Side-chain replacements in an antibody against a streptococcal DUF551 protein

The target was a DUF551 domain-containing protein from Streptococcus, possibly a single domain of it.

Target sequence: MKWNKLTKRTLTDEEKELYPNCDFMWDGNTPDIGERVLVFSYGEVEVDTWEDFGANGVGFENYDDEVIYWMSLPGSPVEELE

Starting antibody Fv: VH: QVQLVQSGAEVKKPGSSVKVSCKASGGSLSFSRVSWVRQAPGQGLEWMGWIFPDDDVTNYAQKFQGRVIITADESSNTAYMELNSLKSEDTAVYYCAKQTWFYTIIGGEIDIKYEVIWGQGTMVTVSS VL: DIVLTQTPLSLPVSLGDQASISCRSSQSSPQNKPKPKYHWYLQKPGQSPKLLIYKLSNRASGVPDRFSGSGSGTDFTLKISRVEAEDLGVYFCSQSYKGLTETFGAGTKLELK

A model of the two together, with the target as the first chain:
């Protein structure tokens, strides 16, 4: 299994219109909306959900540190076969 | 297996500083927080702050902000806590604690685990 | 500032008794996400603290199953089903909140009557 690194970046002009209450977006390979994944943030490991919060942006429910790592949870037959 | 060995007891005068070391053996400080916690005689535990050595990220308790400096040297596998402007009420045993969150897979499901390993403590006495 | 209120502060027991220790967090915001993580530690005389229970109800490695933890909201409890001599010492509840702070309760001394 491989960790995906996420860092914060500034919003594009289009993103500023979509997410008026958010001042950053995540840069990197992101999970799908609604996906539960394993998160590592500054030594803490937990399961979290990637969500669309409308005007408040897109991201994890519980983690918004400057650097976050994530990986898919095991259990998908398609993921296991690859 | 991982053990944390702290530097020896210290006697200090008010207004001075102390720096306590915490060396890991049998393992690494990587992917873990190192917290510093003190215990005044006959009293409870008081969290001072932590460092995540991999990224050199620190977080301090408000009470100690401006007086405490927590550092780590990954090449020597050692964390440090420095407390400045010492007062008599800083007399305490100072502990380091290595805090590790990790996961295992049991029956195809993620199981989140937590482990905390403590140093033996360092007595710091502040007196005239 | 978060305060953990631990009760009782002293708990006299006989060996074989059940024991129950409670902790309440002053953190009461209905918008607390993630929920704080709650833990229990035991400090035996002359020793460093040792983790007993993490994330409310999970026993740390090597902790006997006579120790259990539970909780709801900001209240959480440690129970010992049958106290043994090695269980004597001071129990601390703690709270960690997603990478920000850690806080300890004042402690409960579990001691023989």

The site combined a hydrophobic strand surface around the target's Leu38, Phe40 and Val45, a turn bearing Tyr42, and an acidic stretch around Glu44 and Glu46. Numbering runs sequentially along each chain, not by an antibody scheme. All structures and binding effects were computed, and none was tested experimentally. Each mutant was built on and compared with the incumbent, the best design so far.

1. Heavy-chain Phe31→Leu and Phe52→Trp replaced rings that both touched the target's Phe40, with Phe52 also reaching Tyr42 and Gly43. Under these replacements, predicted affinity moved downward, and the start remained the incumbent. Trp52 kept the same partners, but Leu31 made no steady contact and heavy-chain Asp55 lost Tyr42. Those losses may have outweighed small gains elsewhere.

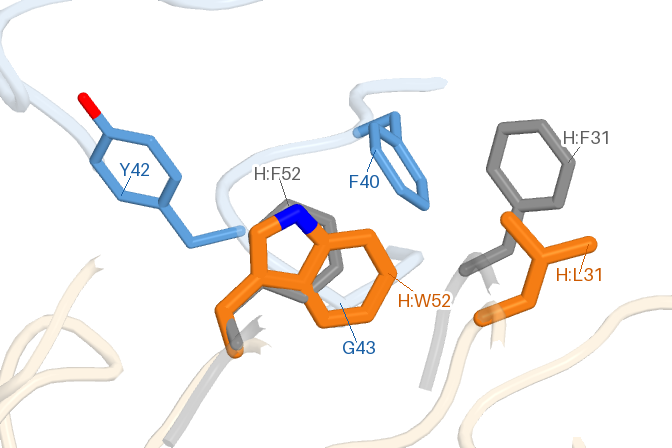
Heavy-chain Phe52→Trp and Phe31→Leu near Phe40, Tyr42 and Gly43, with old side chains gray, new ones orange and target residues blue. Here and below, any dashes link polar atoms that lie close in one sampled model; the text counts only contacts that most of the models share.

2. Heavy-chain Arg33→Lys was paired with light-chain Lys98→Val. Arg33 had hydrogen-bonded to the backbone of the target's Tyr42, while Lys98 only grazed Glu44. The modeled interaction suffered, and the mutant was dropped. Lys33 merely rested against Tyr42, and Val98 met Ser41, Glu44 and Tyr63. Losing the hydrogen bond or a positive charge near this acidic surface could have been responsible.

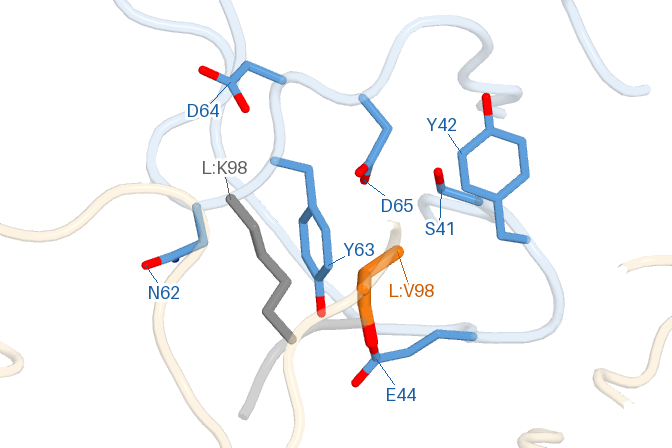
Light-chain Lys98→Val near the target's Ser41, Glu44 and Tyr63.

3. Heavy-chain Phe31→Leu and Phe52→Trp returned, joined by Asp54→Leu and Asp55→Glu. Asp54 had no steady partner, and Asp55 lay against the target's Tyr42. The set was predicted to be favorable for binding and became the incumbent. Leu31, Trp52 and Leu54 gathered around Phe40, the latter two also reaching Tyr69. Glu55 formed a salt bridge with Lys5, hydrogen-bonded to Tyr69 and touched Val67. Comparison with mutant 1 suggested that the changes at 54 and 55 made the difference, probably by extending the interface.

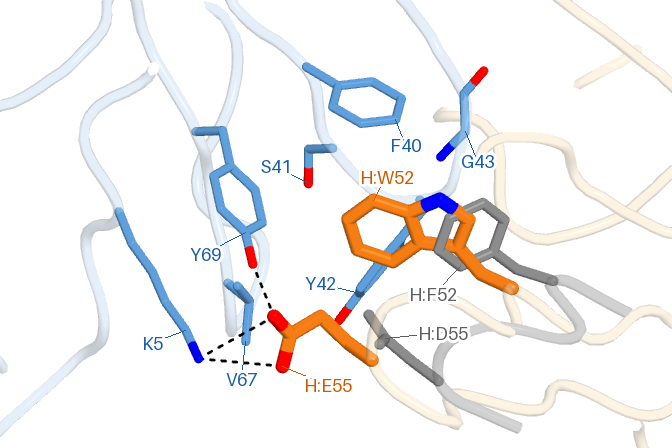
Heavy-chain Phe52→Trp and Asp55→Glu near the target's Lys5, Phe40, Tyr42 and Tyr69.

4. Heavy-chain Glu55→Asp shortened the side chain that engaged the target's Lys5, Val67 and Tyr69. It made predicted binding weaker, so Glu55 stayed. Asp55 only brushed Tyr42, while heavy-chain Leu31 lost Phe40 and Trp52 lost Ser41 and Tyr69. With the charge unchanged, glutamate's extra methylene apparently supplied the reach to anchor this loop.

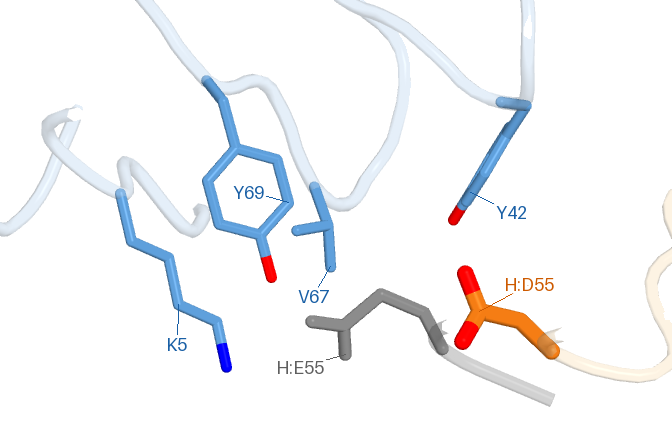
Heavy-chain Glu55→Asp near the target's Lys5, Tyr42, Val67 and Tyr69.

5. Heavy-chain Leu54→Tyr and Ile110→Val came with light-chain Asn32→Ser and Lys33→Arg. Leu54 had touched the target's Phe40 and Tyr69, and Ile110 its Leu38, Val47 and Pro74; the light-chain pair made little contact. Under these replacements, computed affinity hardly moved, and the incumbent stood. Tyr54 kept both partners, Val110 lost only Leu38, and the light-chain pair stayed peripheral. The changes seemed tolerated, though opposing effects could have canceled.

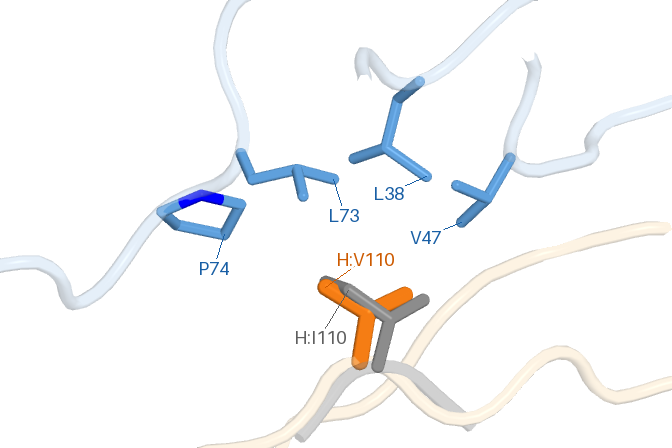
Heavy-chain Ile110→Val near the target's Leu38, Val47 and Pro74.

6. Heavy-chain Trp101→Lys and light-chain Pro34→Thr altered residues lying against the target's Glu44 and Val45, and its Asn62, respectively. The predicted interaction suffered greatly, and neither was kept. Lys101 gained a salt bridge to Glu46 and backbone hydrogen bonds to Gly43 and Val45, while Thr34 scarcely met Asn62. Heavy-chain Tyr103 lost Met71, and light-chain Lys37 lost its bridge to Glu44. New polar bonds perhaps could not replace the broad indole ring, although Thr34 may have shared the blame.

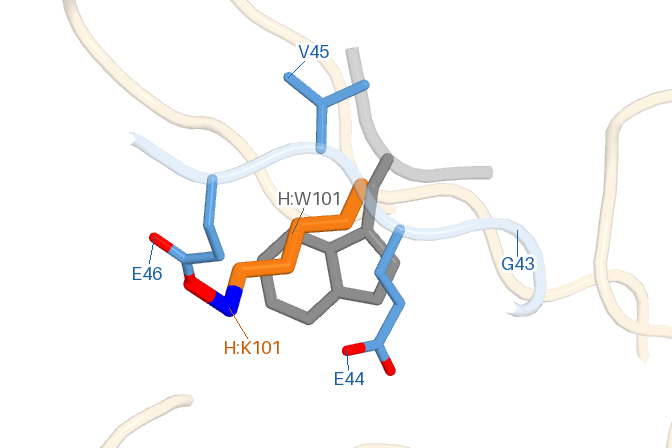
Heavy-chain Trp101→Lys beside the target's Gly43, Glu44, Val45 and Glu46.

7. Light-chain Pro34→Arg changed, on its own, the residue touching the target's Asn62. It was favorable for binding in the model and gave a new incumbent. Arg34 formed salt bridges with Glu44 and Asp65 and leaned on Tyr63, while heavy-chain Arg33 regained a hydrogen bond to the Tyr42 backbone. A long, positive side chain likely suited the space between these carboxylates.

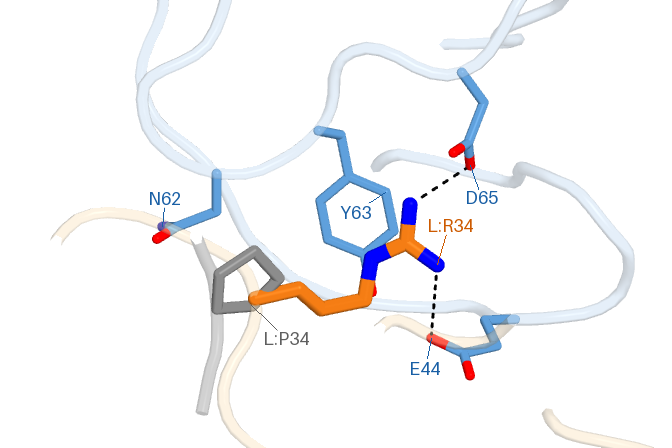
Light-chain Pro34→Arg among the target's Glu44, Asn62, Tyr63 and Asp65.

8. Light-chain Lys98→Asp and Leu100→Lys altered one residue with no steady contact and another resting on the target's Tyr42. The pair made predicted binding stronger and was carried forward. Asp98 still lacked a partner, Lys100 still touched Tyr42, and light-chain Lys33 gained a backbone hydrogen bond to Asp64. Contacts at the replaced positions did not explain the gain, and neither replacement could be credited alone.

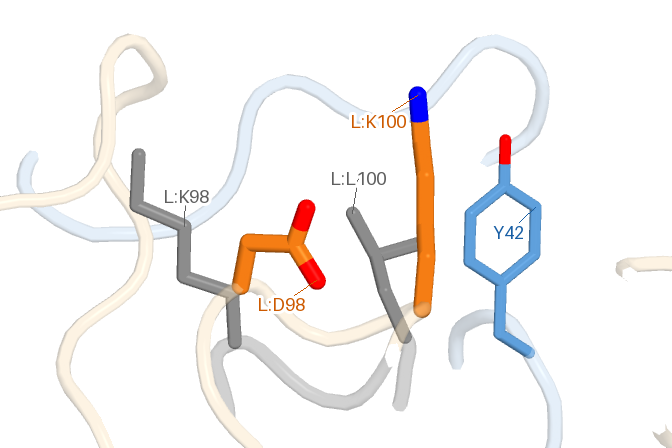
Light-chain Leu100→Lys and Lys98→Asp with the target's Tyr42.

9. Light-chain Ser96→Asn enlarged a residue at the fringe of the target's Glu44. Under this replacement, predicted affinity was essentially unchanged, and serine was retained. Asn96 was just as marginal a contact, which probably left it little to influence.

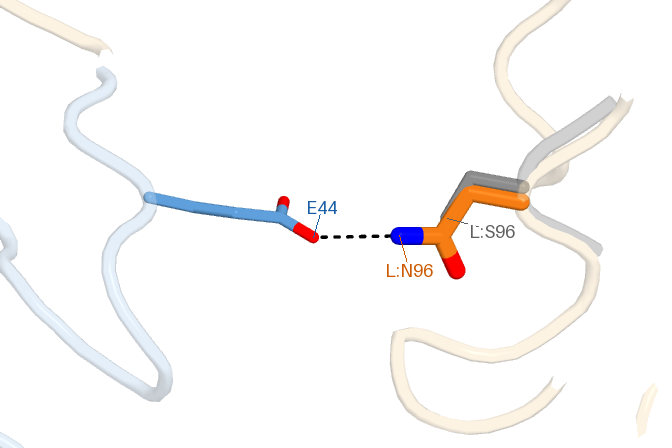
Light-chain Ser96→Asn near the target's Glu44.

10. Light-chain Arg34→Asn replaced the side chain that engaged the target's Glu44, Asp65 and Tyr63. The modeled interaction suffered, and Arg34 stayed. Asn34 offered only a backbone hydrogen bond to Asn62, and neighboring light-chain Lys33 lost its bond to Asp64. Like the original proline, asparagine presumably lacked the length and charge to bridge the acids.

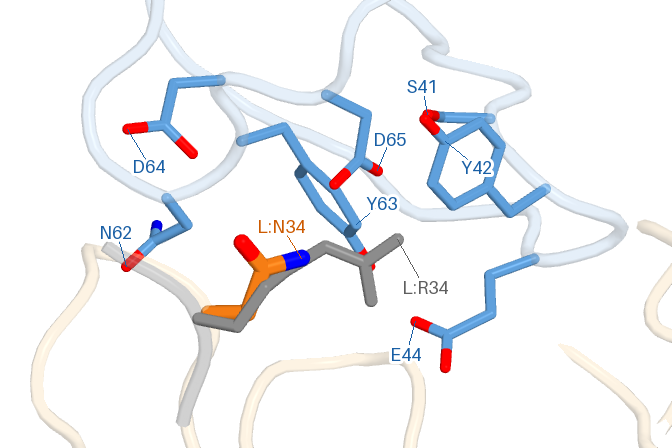
Light-chain Arg34→Asn near the target's Glu44, Asn62, Tyr63 and Asp65.

11. Heavy-chain Leu31→Arg and Ile112→Lys put charges where hydrophobic residues had met the target's Phe40, and its Val45 and Glu46, respectively. The pair was predicted to be strongly unfavorable for binding and was discarded. Arg31 still touched Phe40, and Lys112 bonded to Glu46 and the Val45 backbone. However, heavy-chain Tyr103 lost Met71, Ile110 lost Pro74, and light-chain Lys37 lost its hydrogen bond to Tyr63. Burying charge beside nonpolar surface may have cost more than the salt bridge returned.

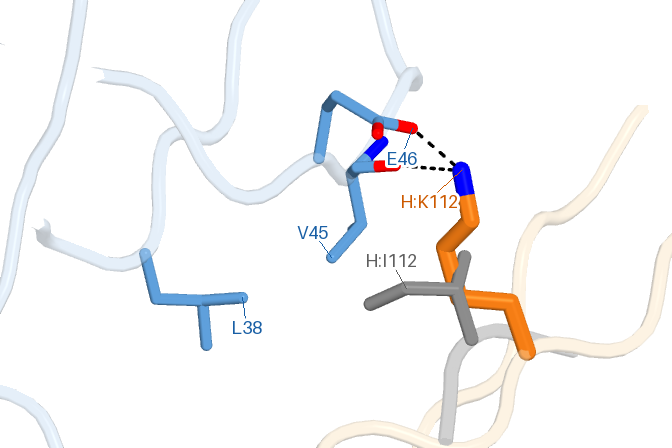
Heavy-chain Ile112→Lys near the target's Leu38, Val45 and Glu46.

12. Heavy-chain Glu55→Ala, Ile110→Val and Ile112→Phe accompanied light-chain Arg34→Tyr. Glu55 had bridged to the target's Lys5, Arg34 to Glu44 and Asp65, and the isoleucines had covered the surface from Val45 to Pro74. The combination made computed binding much weaker and was set aside. Ala55 retained only Val67, Val110 lost Pro74, Phe112 added Leu38, and Tyr34 hydrogen-bonded to Asp64 and Asp65. The lost salt bridges were the likeliest cause, in line with mutants 4 and 10.

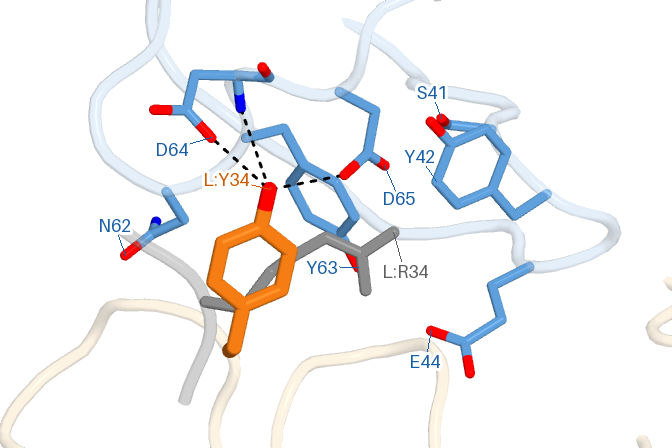
Light-chain Arg34→Tyr near the target's Glu44, Asp64 and Asp65.

13. Heavy-chain Trp52→Phe shrank the ring that spanned the target's Phe40 through Gly43 and Tyr69. Under this replacement, predicted affinity moved downward, so Trp52 remained. Phe52 lost Ser41 and Tyr69, while heavy-chain Leu54 lost Phe40 and Glu55 lost its bridge to Lys5. Given mutant 1, tryptophan seemed to help specifically in cooperation with these neighbors.

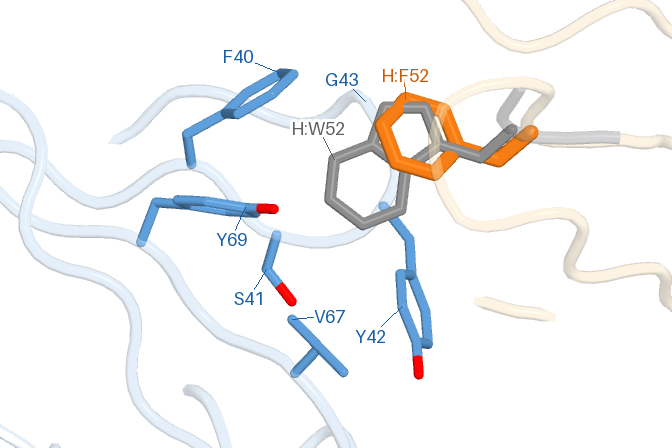
Heavy-chain Trp52→Phe near the target's Phe40, Ser41, Tyr42 and Tyr69.

14. Heavy-chain Arg33→Gly, Glu55→Phe and Ile110→Arg were combined with light-chain Gly99→Asp. Arg33 had engaged the target's Tyr42 and Glu44, Glu55 its Lys5, Val67 and Tyr69, and Ile110 its Leu38, Val47 and Pro74; Gly99 skimmed Tyr42 and Glu44. The predicted interaction suffered severely, and the incumbent held. The mutant could not be placed reliably on the target, leaving its contacts unknown. Disturbing several anchors at once was a plausible cause.

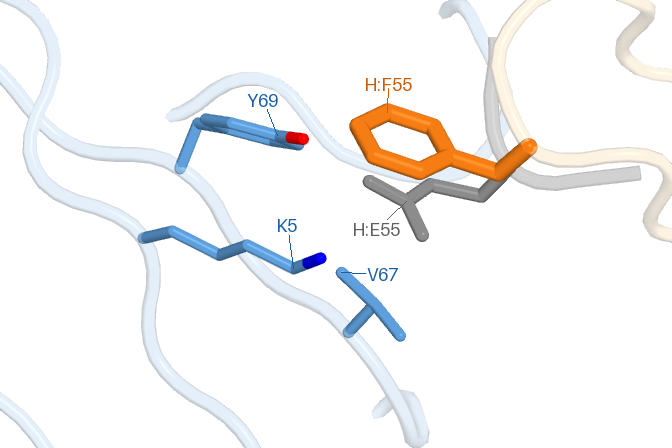
Heavy-chain Glu55→Phe near the target's Lys5, Val67 and Tyr69, with the mutant laid onto the incumbent's pose.

15. Heavy-chain Trp101→Val and Ile112→Tyr came with light-chain Lys33→Asn and Arg34→Lys. The heavy-chain pair had covered the target's Glu44 through Glu46, Lys33 had hydrogen-bonded to Phe60 and Asp64, and Arg34 had bridged Glu44 and Asp65. The set was highly unfavorable for predicted binding and was not adopted. Val101 touched only Val45, Tyr112 added a bond to the Val47 backbone, Asn33 lost the hydrogen bonds, and Lys34 paired with Asp64 and Asp65 instead. Removing Trp101 again accompanied a large decline, though its share was not isolated.

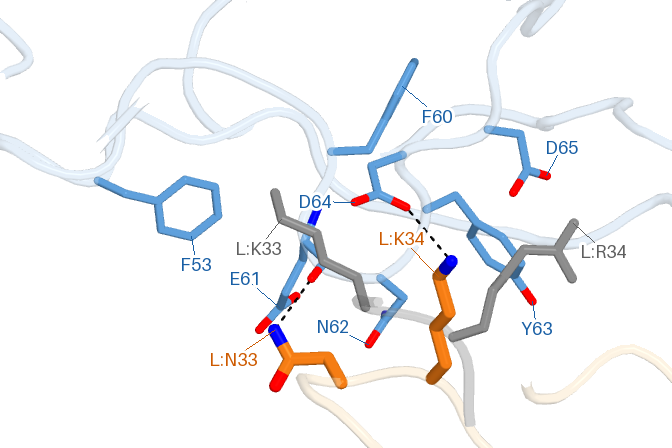
Light-chain Arg34→Lys and Lys33→Asn near the target's Phe60, Asn62, Asp64 and Asp65.

The best design was mutant 8, predicted to bind far better than the start, with a confidently modeled interface. It carried heavy-chain Phe31→Leu, Phe52→Trp, Asp54→Leu and Asp55→Glu, plus light-chain Pro34→Arg, Lys98→Asp and Leu100→Lys.

Final sequence: VH: QVQLVQSGAEVKKPGSSVKVSCKASGGSLSLSRVSWVRQAPGQGLEWMGWIWPLEDVTNYAQKFQGRVIITADESSNTAYMELNSLKSEDTAVYYCAKQTWFYTIIGGEIDIKYEVIWGQGTMVTVSS VL: DIVLTQTPLSLPVSLGDQASISCRSSQSSPQNKRKPKYHWYLQKPGQSPKLLIYKLSNRASGVPDRFSGSGSGTDFTLKISRVEAEDLGVYFCSQSYDGKTETFGAGTKLELK

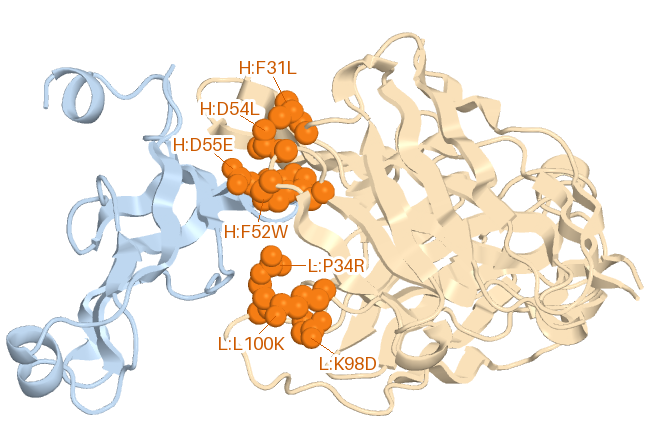
The final complex, with the target pale blue, the binder pale orange and side chains differing from the start as orange spheres.

The predictions favored hydrophobic cover over the target's Phe40, Tyr42 and Tyr69, centered on heavy-chain Trp52 with Leu31 and Leu54 alongside, and a glutamate at heavy-chain 55 long enough to reach Lys5. The target's acidic Glu44, Glu46 and Asp65 suited positive partners: light-chain Arg34 most clearly, supported by light-chain Lys37 and Lys55 and heavy-chain Arg33. Single replacements backed Trp52, Glu55 and Arg34 directly.

Less directly, the predictions favored keeping bulky or branched hydrophobic residues, namely heavy-chain Trp101, Tyr103, Ile110 and Ile112, over the target's Leu38, Val45, Val47, Met71 and Pro74. They argued against shortening the anchoring side chains or trading this cover for charge, since mutants with lysine at heavy-chain 101 or 112 fared much worse despite a new salt bridge.